# Mutating a minibinder against the MscS C-terminal domain

The target was a bacterial protein containing a mechanosensitive ion channel MscS C-terminal domain, and the sequence used may cover just one domain.

Target sequence: MFIPTSVTIGYDAPWRQVQSLLLLAAERTPGLRKEPKPVVLQASLEDFYVKYTLLVCLERQQSRPFVFHALHANIQDLFNEYGVQIMSPNYVLDPAAPKVVAKKDWFAAPAHPDPPSGSSQQP

Starting minibinder, 93 residues: SEEEKLFKELVEVFKEFLKEFKEAVKKNPDDEDLRDALEQFKLVFNNLMMLGDVEPVITVFEHYIEYFADYPAISKSIMNLMKKILSLAEKLQ

The predicted pose of the binder on its target:
């Protein structure tokens, strides 16, 4: 079974980039099947945004909440990293600046980076 | 052109498939998998009509032909329509 999740993205983001980011997020998410491949659909053209739907298959149905938690985290991180705003579906005005979170702010207190599983160098 | 005729046939077969699949969903109101698959088939159809891209059709129909193999609520007629959609989409690829 394909299971959907959707984001709403402004027309100012190139649609090829949006599709690539969604596919990359799926690729980085453990517990998703590689076959069938994830599918990205432009579901509708709305007044202020395009609705994109990502279709994925789970390796295990029981893992759906945990896999989708990770998938949604990866989507948010990737869209923030590339500066692509995810818009509210109830949006009625463009913001003066994109609503994205810079990487330096991803771990604002009380959040912490994950402990390294191996040694890592600090910048 | 031959591609234009194939595309029109794909669209017409897909419309007939949706009609028959909707009836299967109505006859099996407690089957969540049928309901969910119908919504996905509608999304794929809308995407085909918007962009003309057959790759999502191929990927989704290959999966559901296998998933619904021997499925009691899926008639031979519906299965044959699914296989025809896949065949037409592959010719347009």
């Amino acid at each position: 079974m394909f299971i959907p999740t959707s984001v709403t993205i402004g027309y100012d983001a190139p649609w090829r980039q949006v599709q690539s980011l969604l596919l990359l997020a799926a690729e980085r998410t453990p517990g998703l099947r590689k076959e069938p491949k994830p599918v990205v659909l432009q579901a509708s053209l709305e007044d202020f945004y395009v609705k994109y739907t990502l279709l994925v298959c789970l390796e295990r149905q029981q893992s759906r909440p945990f896999v989708f938690h990770a998938l949604h985290a990866n989507i948010q991180d990737l869209f923030n990293e590339y500066g692509v705003q995810i818009m509210s579906p109830n949006y009625v005005l463009d913001p003066a600046a994109p609503k994205v979170v810079a990487k330096k702010d991803w771990f604002a207190a009380p959040a912490h980076p994950d402990p390294p599983s191996g040694s890592s160098q600090q910048p | 052109s031959e591609e234009e005729k194939l595309f029109k046939e794909l669209v017409e077969v897909f419309k007939e498939f949706l009609k028959e699949f909707k009836e299967a969903v109505k006859k099996n109101p407690d089957d969540e998998d049928l309901r969910d698959a119908l919504e996905q088939f509608k999304l794929v159809f809308n995407n085909l009509m918007m962009l003309g891209d057959v790759e999502p059709v191929i990927t989704v129909f290959e999966h559901y032909i296998e998933y619904f193999a021997d499925y009691p609520a899926i008639s031979k007629s519906i299965m044959n329509l699914m296989k025809k959609i896949l065949s037409l989409a592959e010719k347009l690829q």

The site centred on a target strand running from V39 to L45, together with the N-terminal M1 and F2 and the loop residues P36 and K37. The binder met it with helices 2 and 3. All structures and outcomes were computed rather than measured, with each effect judged by comparing predicted interfaces. Every step mutated the incumbent, the best design up to that point.

## Step 1: P56->L + T59->I

On binder helix 3, P56 rested against target V39 and L41, and T59 against V39. For this variant, predicted affinity fell sharply relative to the starting design, which remained the incumbent. No reliable bound arrangement emerged. The larger side chains may have crowded the strand.

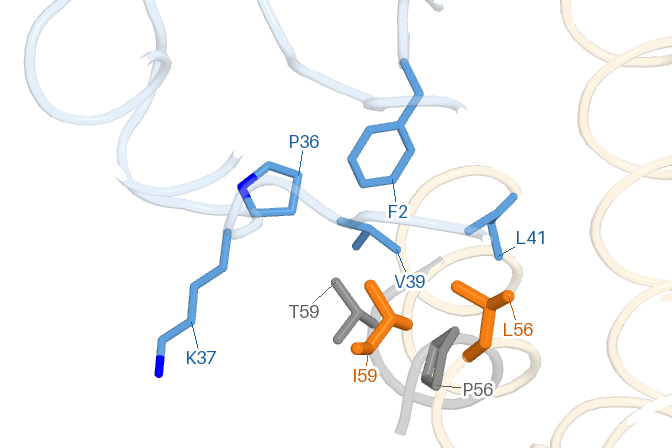
T59->I and P56->L near target V39 and L41, with old side chains in gray, new ones in orange and target residues in blue. Dashes in these pictures mark polar contacts in a single prediction; only those that persist from model to model count as bonds in the text.

## Step 2: K15->R + N47->H + H63->Y

Binder K15 had no stable target contact, N47 touched target L41, and H63 lay against F2 and P36 while hydrogen-bonding to the M1 backbone. Given these mutations, the binder was expected to bind better, and it became the incumbent.

H47 kept L41 and added a hydrogen bond to the target Q42 backbone. Y63 retained the histidine's contacts and also packed against M1 and C57. Either the added bond or the larger ring could explain the gain.

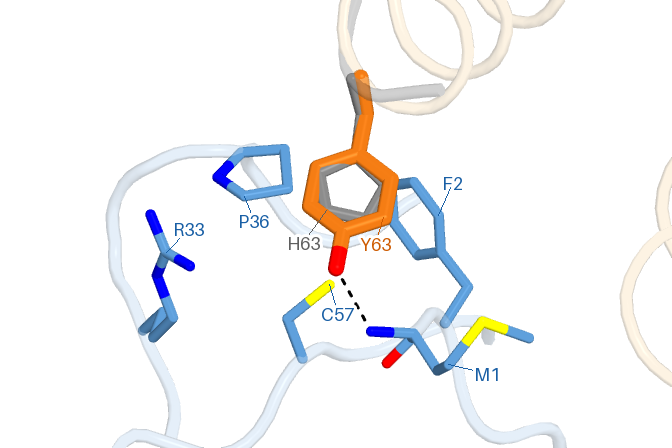
H63->Y among target M1, F2, R33, P36 and C57.

## Step 3: A37->G + L51->I

Binder A37 grazed target M1, and L51 leaned on Q42. When both were changed, predicted binding went down, and the variant was dropped. The contacts stayed the same and did not explain the loss, although glycine and the beta-branched isoleucine both favor helices less than the residues they replaced.

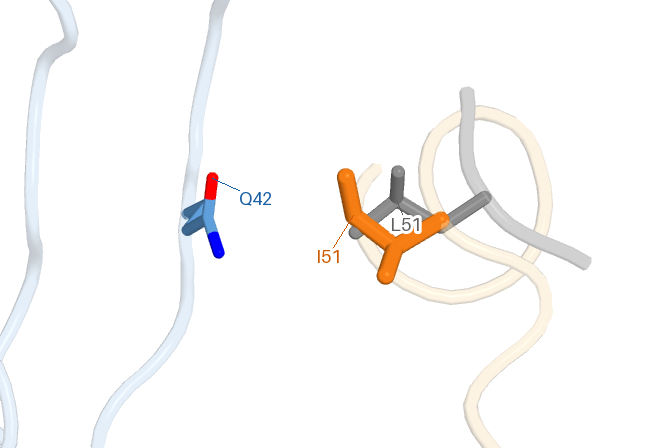
L51->I beside target Q42.

## Step 4: M50->I + L51->M

On binder helix 2, M50 covered target S44 and L45, while L51 met Q42. For this variant, modelled affinity rose, and both mutations were carried forward. I50 added Q42 to its partners, and M51 reached target W15 while keeping Q42. A compact branch at 50 may have fitted the strand better, while the longer chain at 51 could reach the aromatic ring.

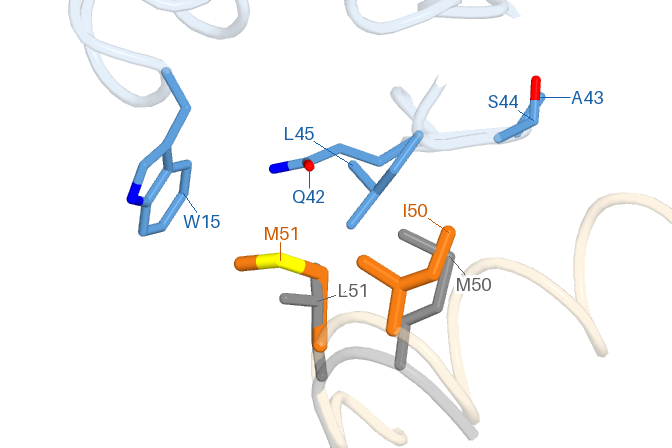
M50->I and L51->M with target W15, Q42, S44 and L45.

## Step 5: F17->M + Q40->N + M51->K + K76->P

In the incumbent, binder Q40 only brushed target F2, P4 and L55, while M51 contacted W15 and Q42. F17 and K76 lay outside the interface. With these mutations, the binder was predicted to bind better and took over as incumbent.

N40 hydrogen-bonded to the target F2 backbone, as Q40 had in the starting design. K51 kept both partners, binder T59 gained target K37, and M17 and P76 made no lasting contact. The shorter amide may have been better placed for its bond, but its contribution was not isolated.

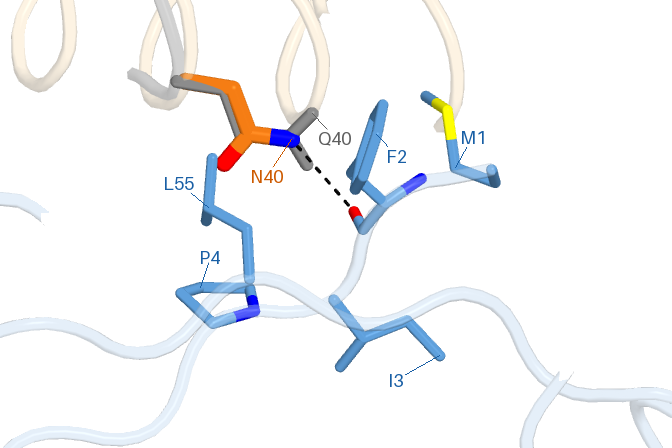
Q40->N near target F2, P4 and L55.

## Step 6: L43->I + N46->Y + I50->R + Y63->W

Binder L43 skimmed target P4, L41, A43, T53 and L55, and N46 touched A43 and bonded to its backbone. I50 lay along Q42, S44 and L45, and Y63 sat among M1, F2, P36 and C57. Once these were mutated, computed binding dropped steeply, so the incumbent stayed. The variant could not be placed with confidence. Added bulk at 46, 50 or 63 may have prevented a close fit.

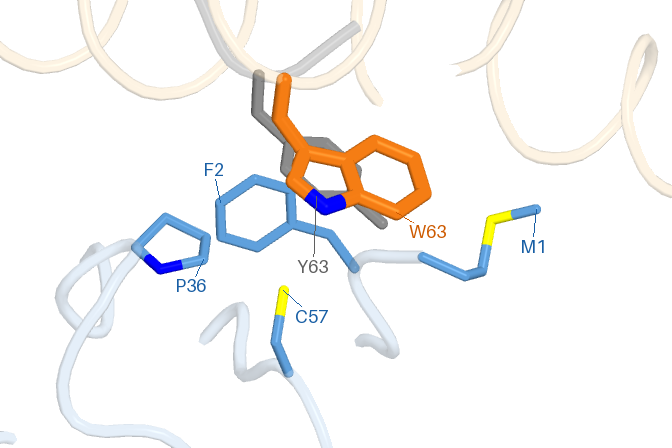
Y63->W with target M1, F2, P36 and C57.

## Step 7: D33->M + H47->W + T59->Y

Binder D33 touched target M1, H47 engaged L41 and the Q42 backbone, and T59 contacted K37 and V39. For this variant, predicted affinity fell far below the incumbent's, and it was discarded. No dependable complex was obtained, perhaps because large aromatics at 47 and 59 left too little room against the strand.

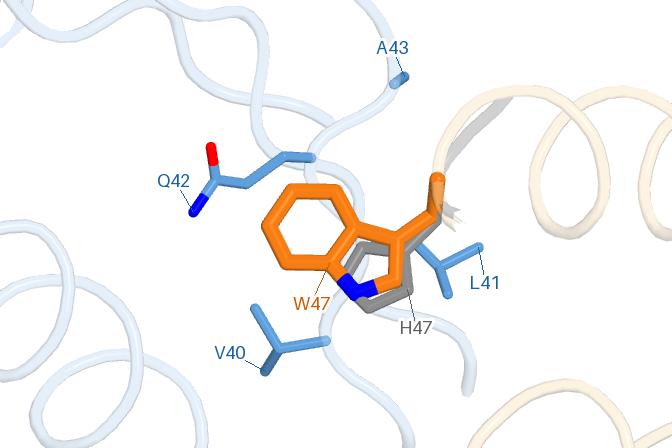
H47->W near target L41 and Q42, with the variant overlaid on the earlier design's pose.

## Step 8: D33->F + L43->I + K51->S + Y63->W

Binder D33 met target M1, L43 sat loosely over the strands, K51 contacted W15 and Q42, and Y63 spanned M1, F2, P36 and C57. Given these mutations, the binder was expected to bind much worse, and none was kept.

F33 still touched M1, and I43 settled against target L41, A43 and T53. However, S51 lost its partners and W63 lost C57. Elsewhere, binder V44 left target L41, T59 left K37, and Y64 lost its bond to the F2 backbone. These scattered losses probably outweighed any benefit at 43.

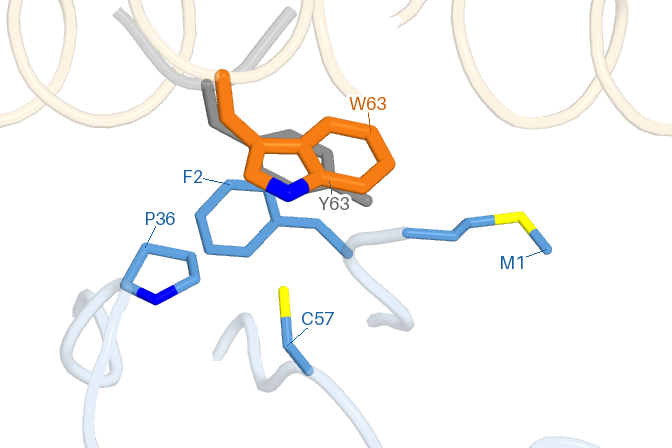
Y63->W beside target M1, F2, P36 and C57.

## Step 9: D36->V + N40->Y + V44->S + E55->D

Binder D36 grazed target M1, N40 bonded to the F2 backbone, V44 touched L41, and E55 formed a salt bridge with K37. With these changes made, predicted binding went down heavily, and the incumbent stood. The variant had no trustworthy placement. Tyrosine may have been too large for the amide's position, and serine a poor partner for leucine.

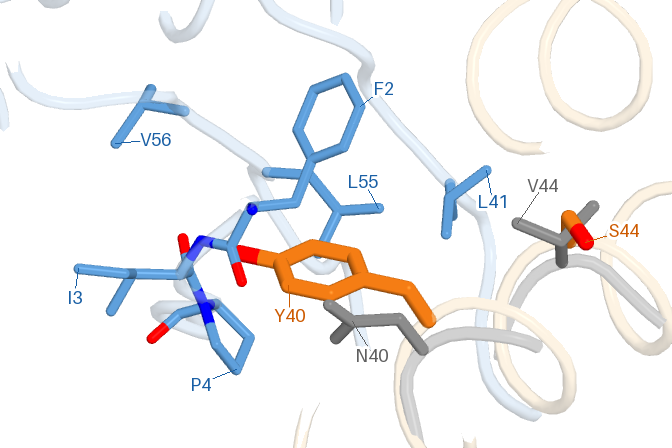
N40->Y and V44->S near target F2, P4 and L41, with the variant overlaid on the earlier design's pose.

## Step 10: F41->L + E55->G + E62->R

Of these binder residues, only E55 engaged the target, through K37. For this variant, modelled affinity stayed about level, and the incumbent was retained. None of the new residues held a target contact. Binder L43 gained target T53, and Y64 lost its F2 backbone bond. The salt bridge appeared dispensable, as solvent-exposed ion pairs often are.

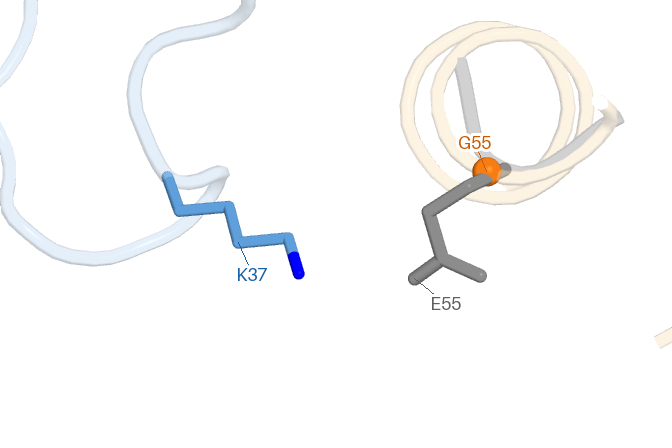
E55->G beside target K37.

## Step 11: D33->E + N40->Q + L43->R + H47->D

Binder D33 touched target M1, N40 and H47 bonded to the F2 and Q42 backbones, and L43 skimmed the patch around L41. Given these mutations, the binder was predicted to bind far worse and was set aside. No reliable binding mode remained. Charges at 43 and 47 were plausibly costly against this largely nonpolar surface.

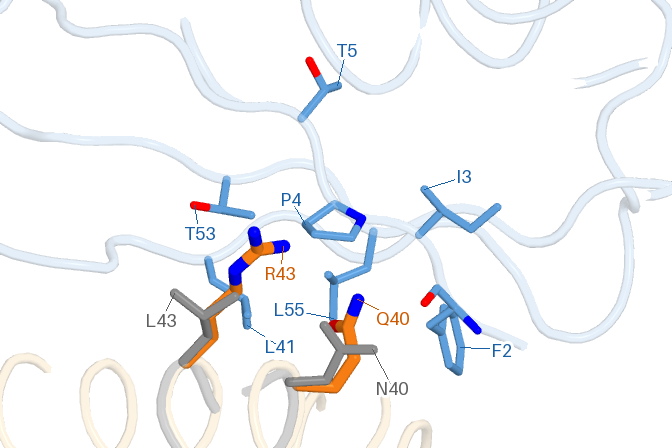
L43->R and N40->Q near target F2, P4, L41 and L55, with the variant overlaid on the earlier design's pose.

## Step 12: K5->R + K8->R + I50->M + K51->M

Binder K5 and K8 were off the interface, I50 contacted target Q42, S44 and L45, and K51 contacted W15 and Q42. When these were replaced, computed binding went down sharply, leaving the incumbent in place.

The arginines found no partners. M50 added target A43, but binder N46 lost its bond to that residue's backbone, suggesting that methionine disturbed it. M51 kept only Q42, although it had reached W15 alongside I50 in step 4.

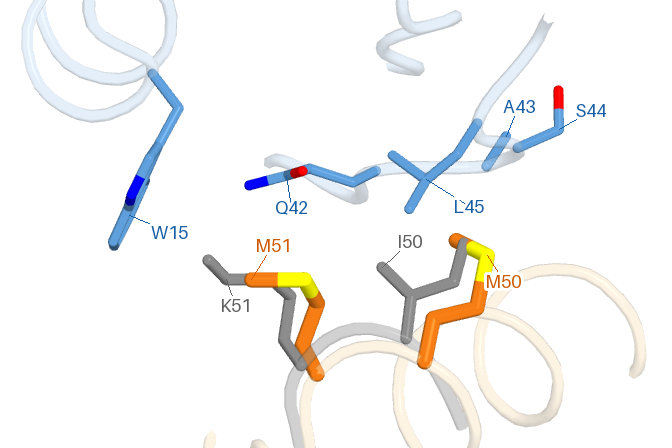
I50->M and K51->M with target W15, Q42, A43 and L45.

## Step 13: L43->V + K51->R + E55->T

Binder L43 made only glancing contacts, K51 lay against target W15 and Q42, and E55 paired with K37. For this variant, predicted affinity rose, making it the incumbent.

V43 packed against target L41, A43 and T53, and R51 kept W15 and Q42. T55 had no partner, binder T59 lost K37, and Y64 lost its F2 backbone bond. Valine's closer fit, or arginine's flat cationic group beside tryptophan, may have more than repaid those losses.

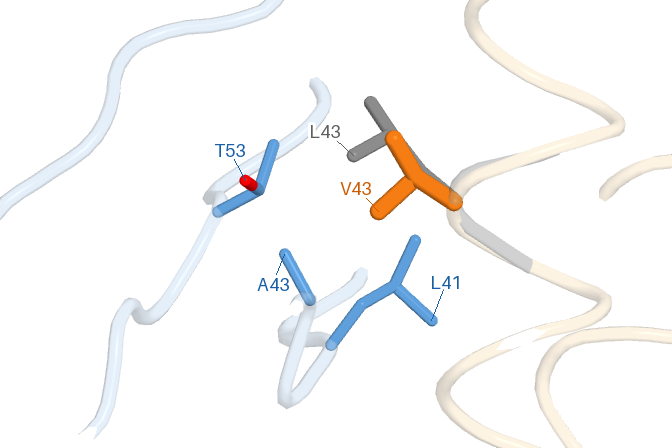
L43->V with target L41, A43 and T53, with the old binder overlaid on the new pose.

## Step 14: K19->R + V43->L + R51->K

Binder K19 had no regular partner, V43 sat on target L41, A43 and T53, and R51 on W15 and Q42. Given these mutations, the binder was expected to bind worse, and it was not kept. R19 made no contact, K51 held both partners, and L43 loosened, although binder Y64 regained its F2 bond. This suggested that V43, R51 or both mattered more than that bond.

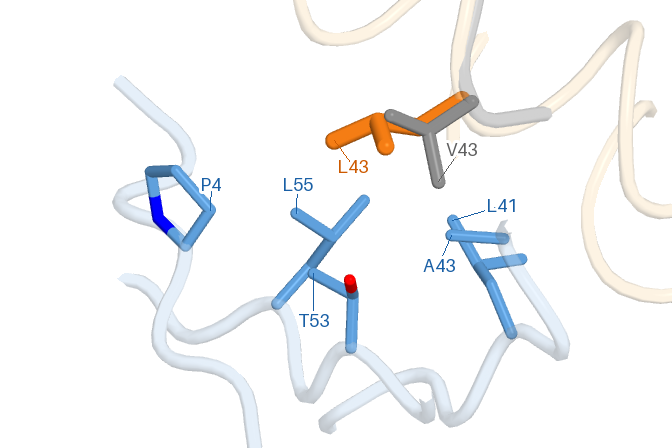
V43->L among target P4, L41, A43, T53 and L55.

## Step 15: V43->L + H47->N + I50->M

Binder V43, H47 and I50 lined the target strand from L41 to L45. When all three reverted to their starting residues, predicted binding dropped steeply, and the incumbent held. L43 again sat loosely, while N47 and M50 preserved their predecessors' contacts, including the Q42 backbone bond. Binder N46 lost its bond to target A43, as in step 12, which again cast suspicion on M50.

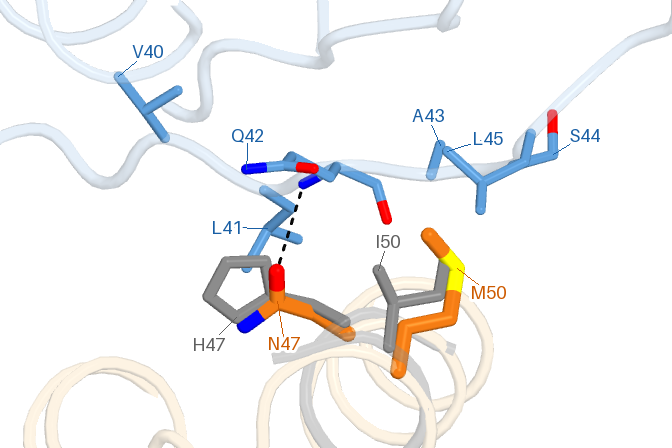
I50->M and H47->N along target L41, Q42, A43, S44 and L45.

## Step 16: N46->R + I50->V + P56->G + Y64->R

Binder N46 bonded to the target A43 backbone, I50 covered Q42, S44 and L45, P56 met V39 and L41, and Y64 met M1 and F2. For this variant, modelled affinity fell greatly, and it was rejected. No convincing complex formed. The smaller residues probably gave up packing, while the arginines displaced a backbone-binding amide and an aromatic ring.

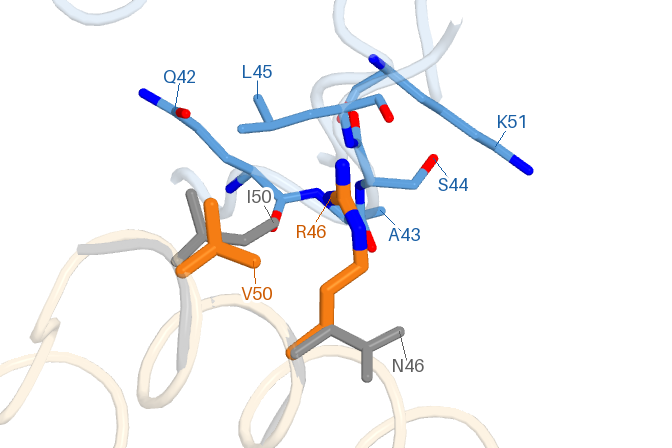
I50->V and N46->R near target Q42, A43, S44 and L45, with the variant overlaid on the earlier design's pose.

## Step 17: N28->H + V43->L + R51->K

Binder N28 lay in a loop off the interface, V43 contacted target L41, A43 and T53, and R51 contacted W15 and Q42. With these mutations, the binder was predicted to bind worse, and the incumbent stayed. H28 found no partner, and the other contacts changed as in step 14. The repeat pointed to the shared reversions at 43 and 51, without separating them.

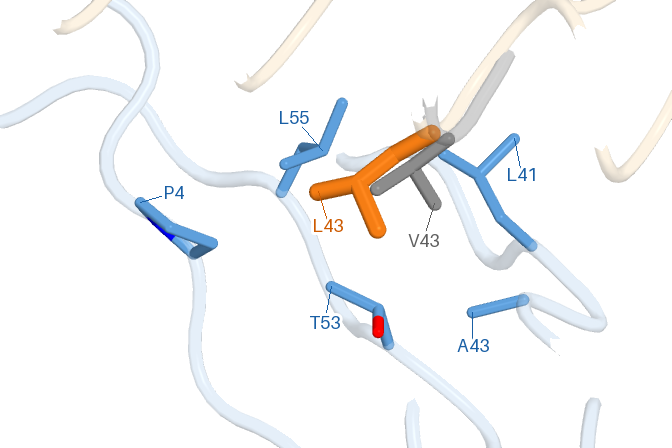
V43->L beside target P4, L41, A43, T53 and L55.

## The final design

The step 13 design was the best overall, with a confidently modelled interface and far better predicted binding than the start. It carried K15->R + F17->M + Q40->N + L43->V + N47->H + M50->I + L51->R + E55->T + H63->Y + K76->P.

Final sequence: SEEEKLFKELVEVFREMLKEFKEAVKKNPDDEDLRDALENFKVVFNHLMIRGDVTPVITVFEYYIEYFADYPAISPSIMNLMKKILSLAEKLQ

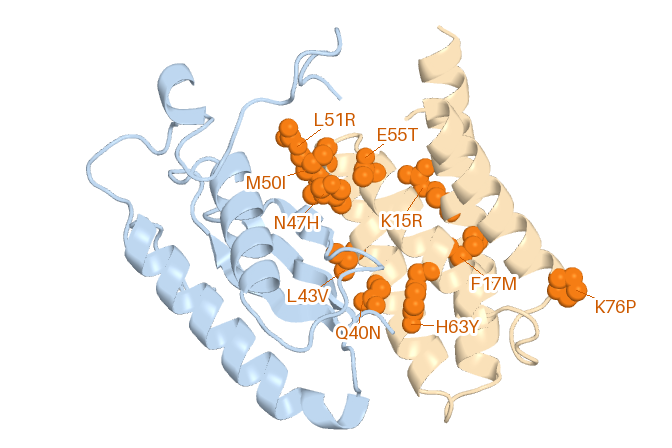
The final complex, with the target in pale blue, the binder in pale orange and side chains that differ from the start as orange spheres.

## What this target wants from a binder

On binder helix 2, the predictions favored modest polar side chains that bond to exposed target backbone: N40 to F2, N46 to A43 and H47 to Q42. Between them, they favored compact, branched hydrophobic residues, with V43 and V44 on target L41 and I50 along Q42, S44 and L45. Position 51 suited a long side chain reaching target W15, and arginine paired with V43 fared best. On helix 3, the favored design kept small P56 and T59 against target V39, and tyrosines at 63, 64 and 67 around the target's N-terminus. The salt bridge to target K37 appeared optional.

The predictions disfavored variants with bulky replacements at 40, 46, 47, 56 or 59, charges at 43 or 47, a return to methionine at 50, serine at 51 or tryptophan at 63. Each was tried alongside other mutations, so these warnings apply most firmly to the combinations.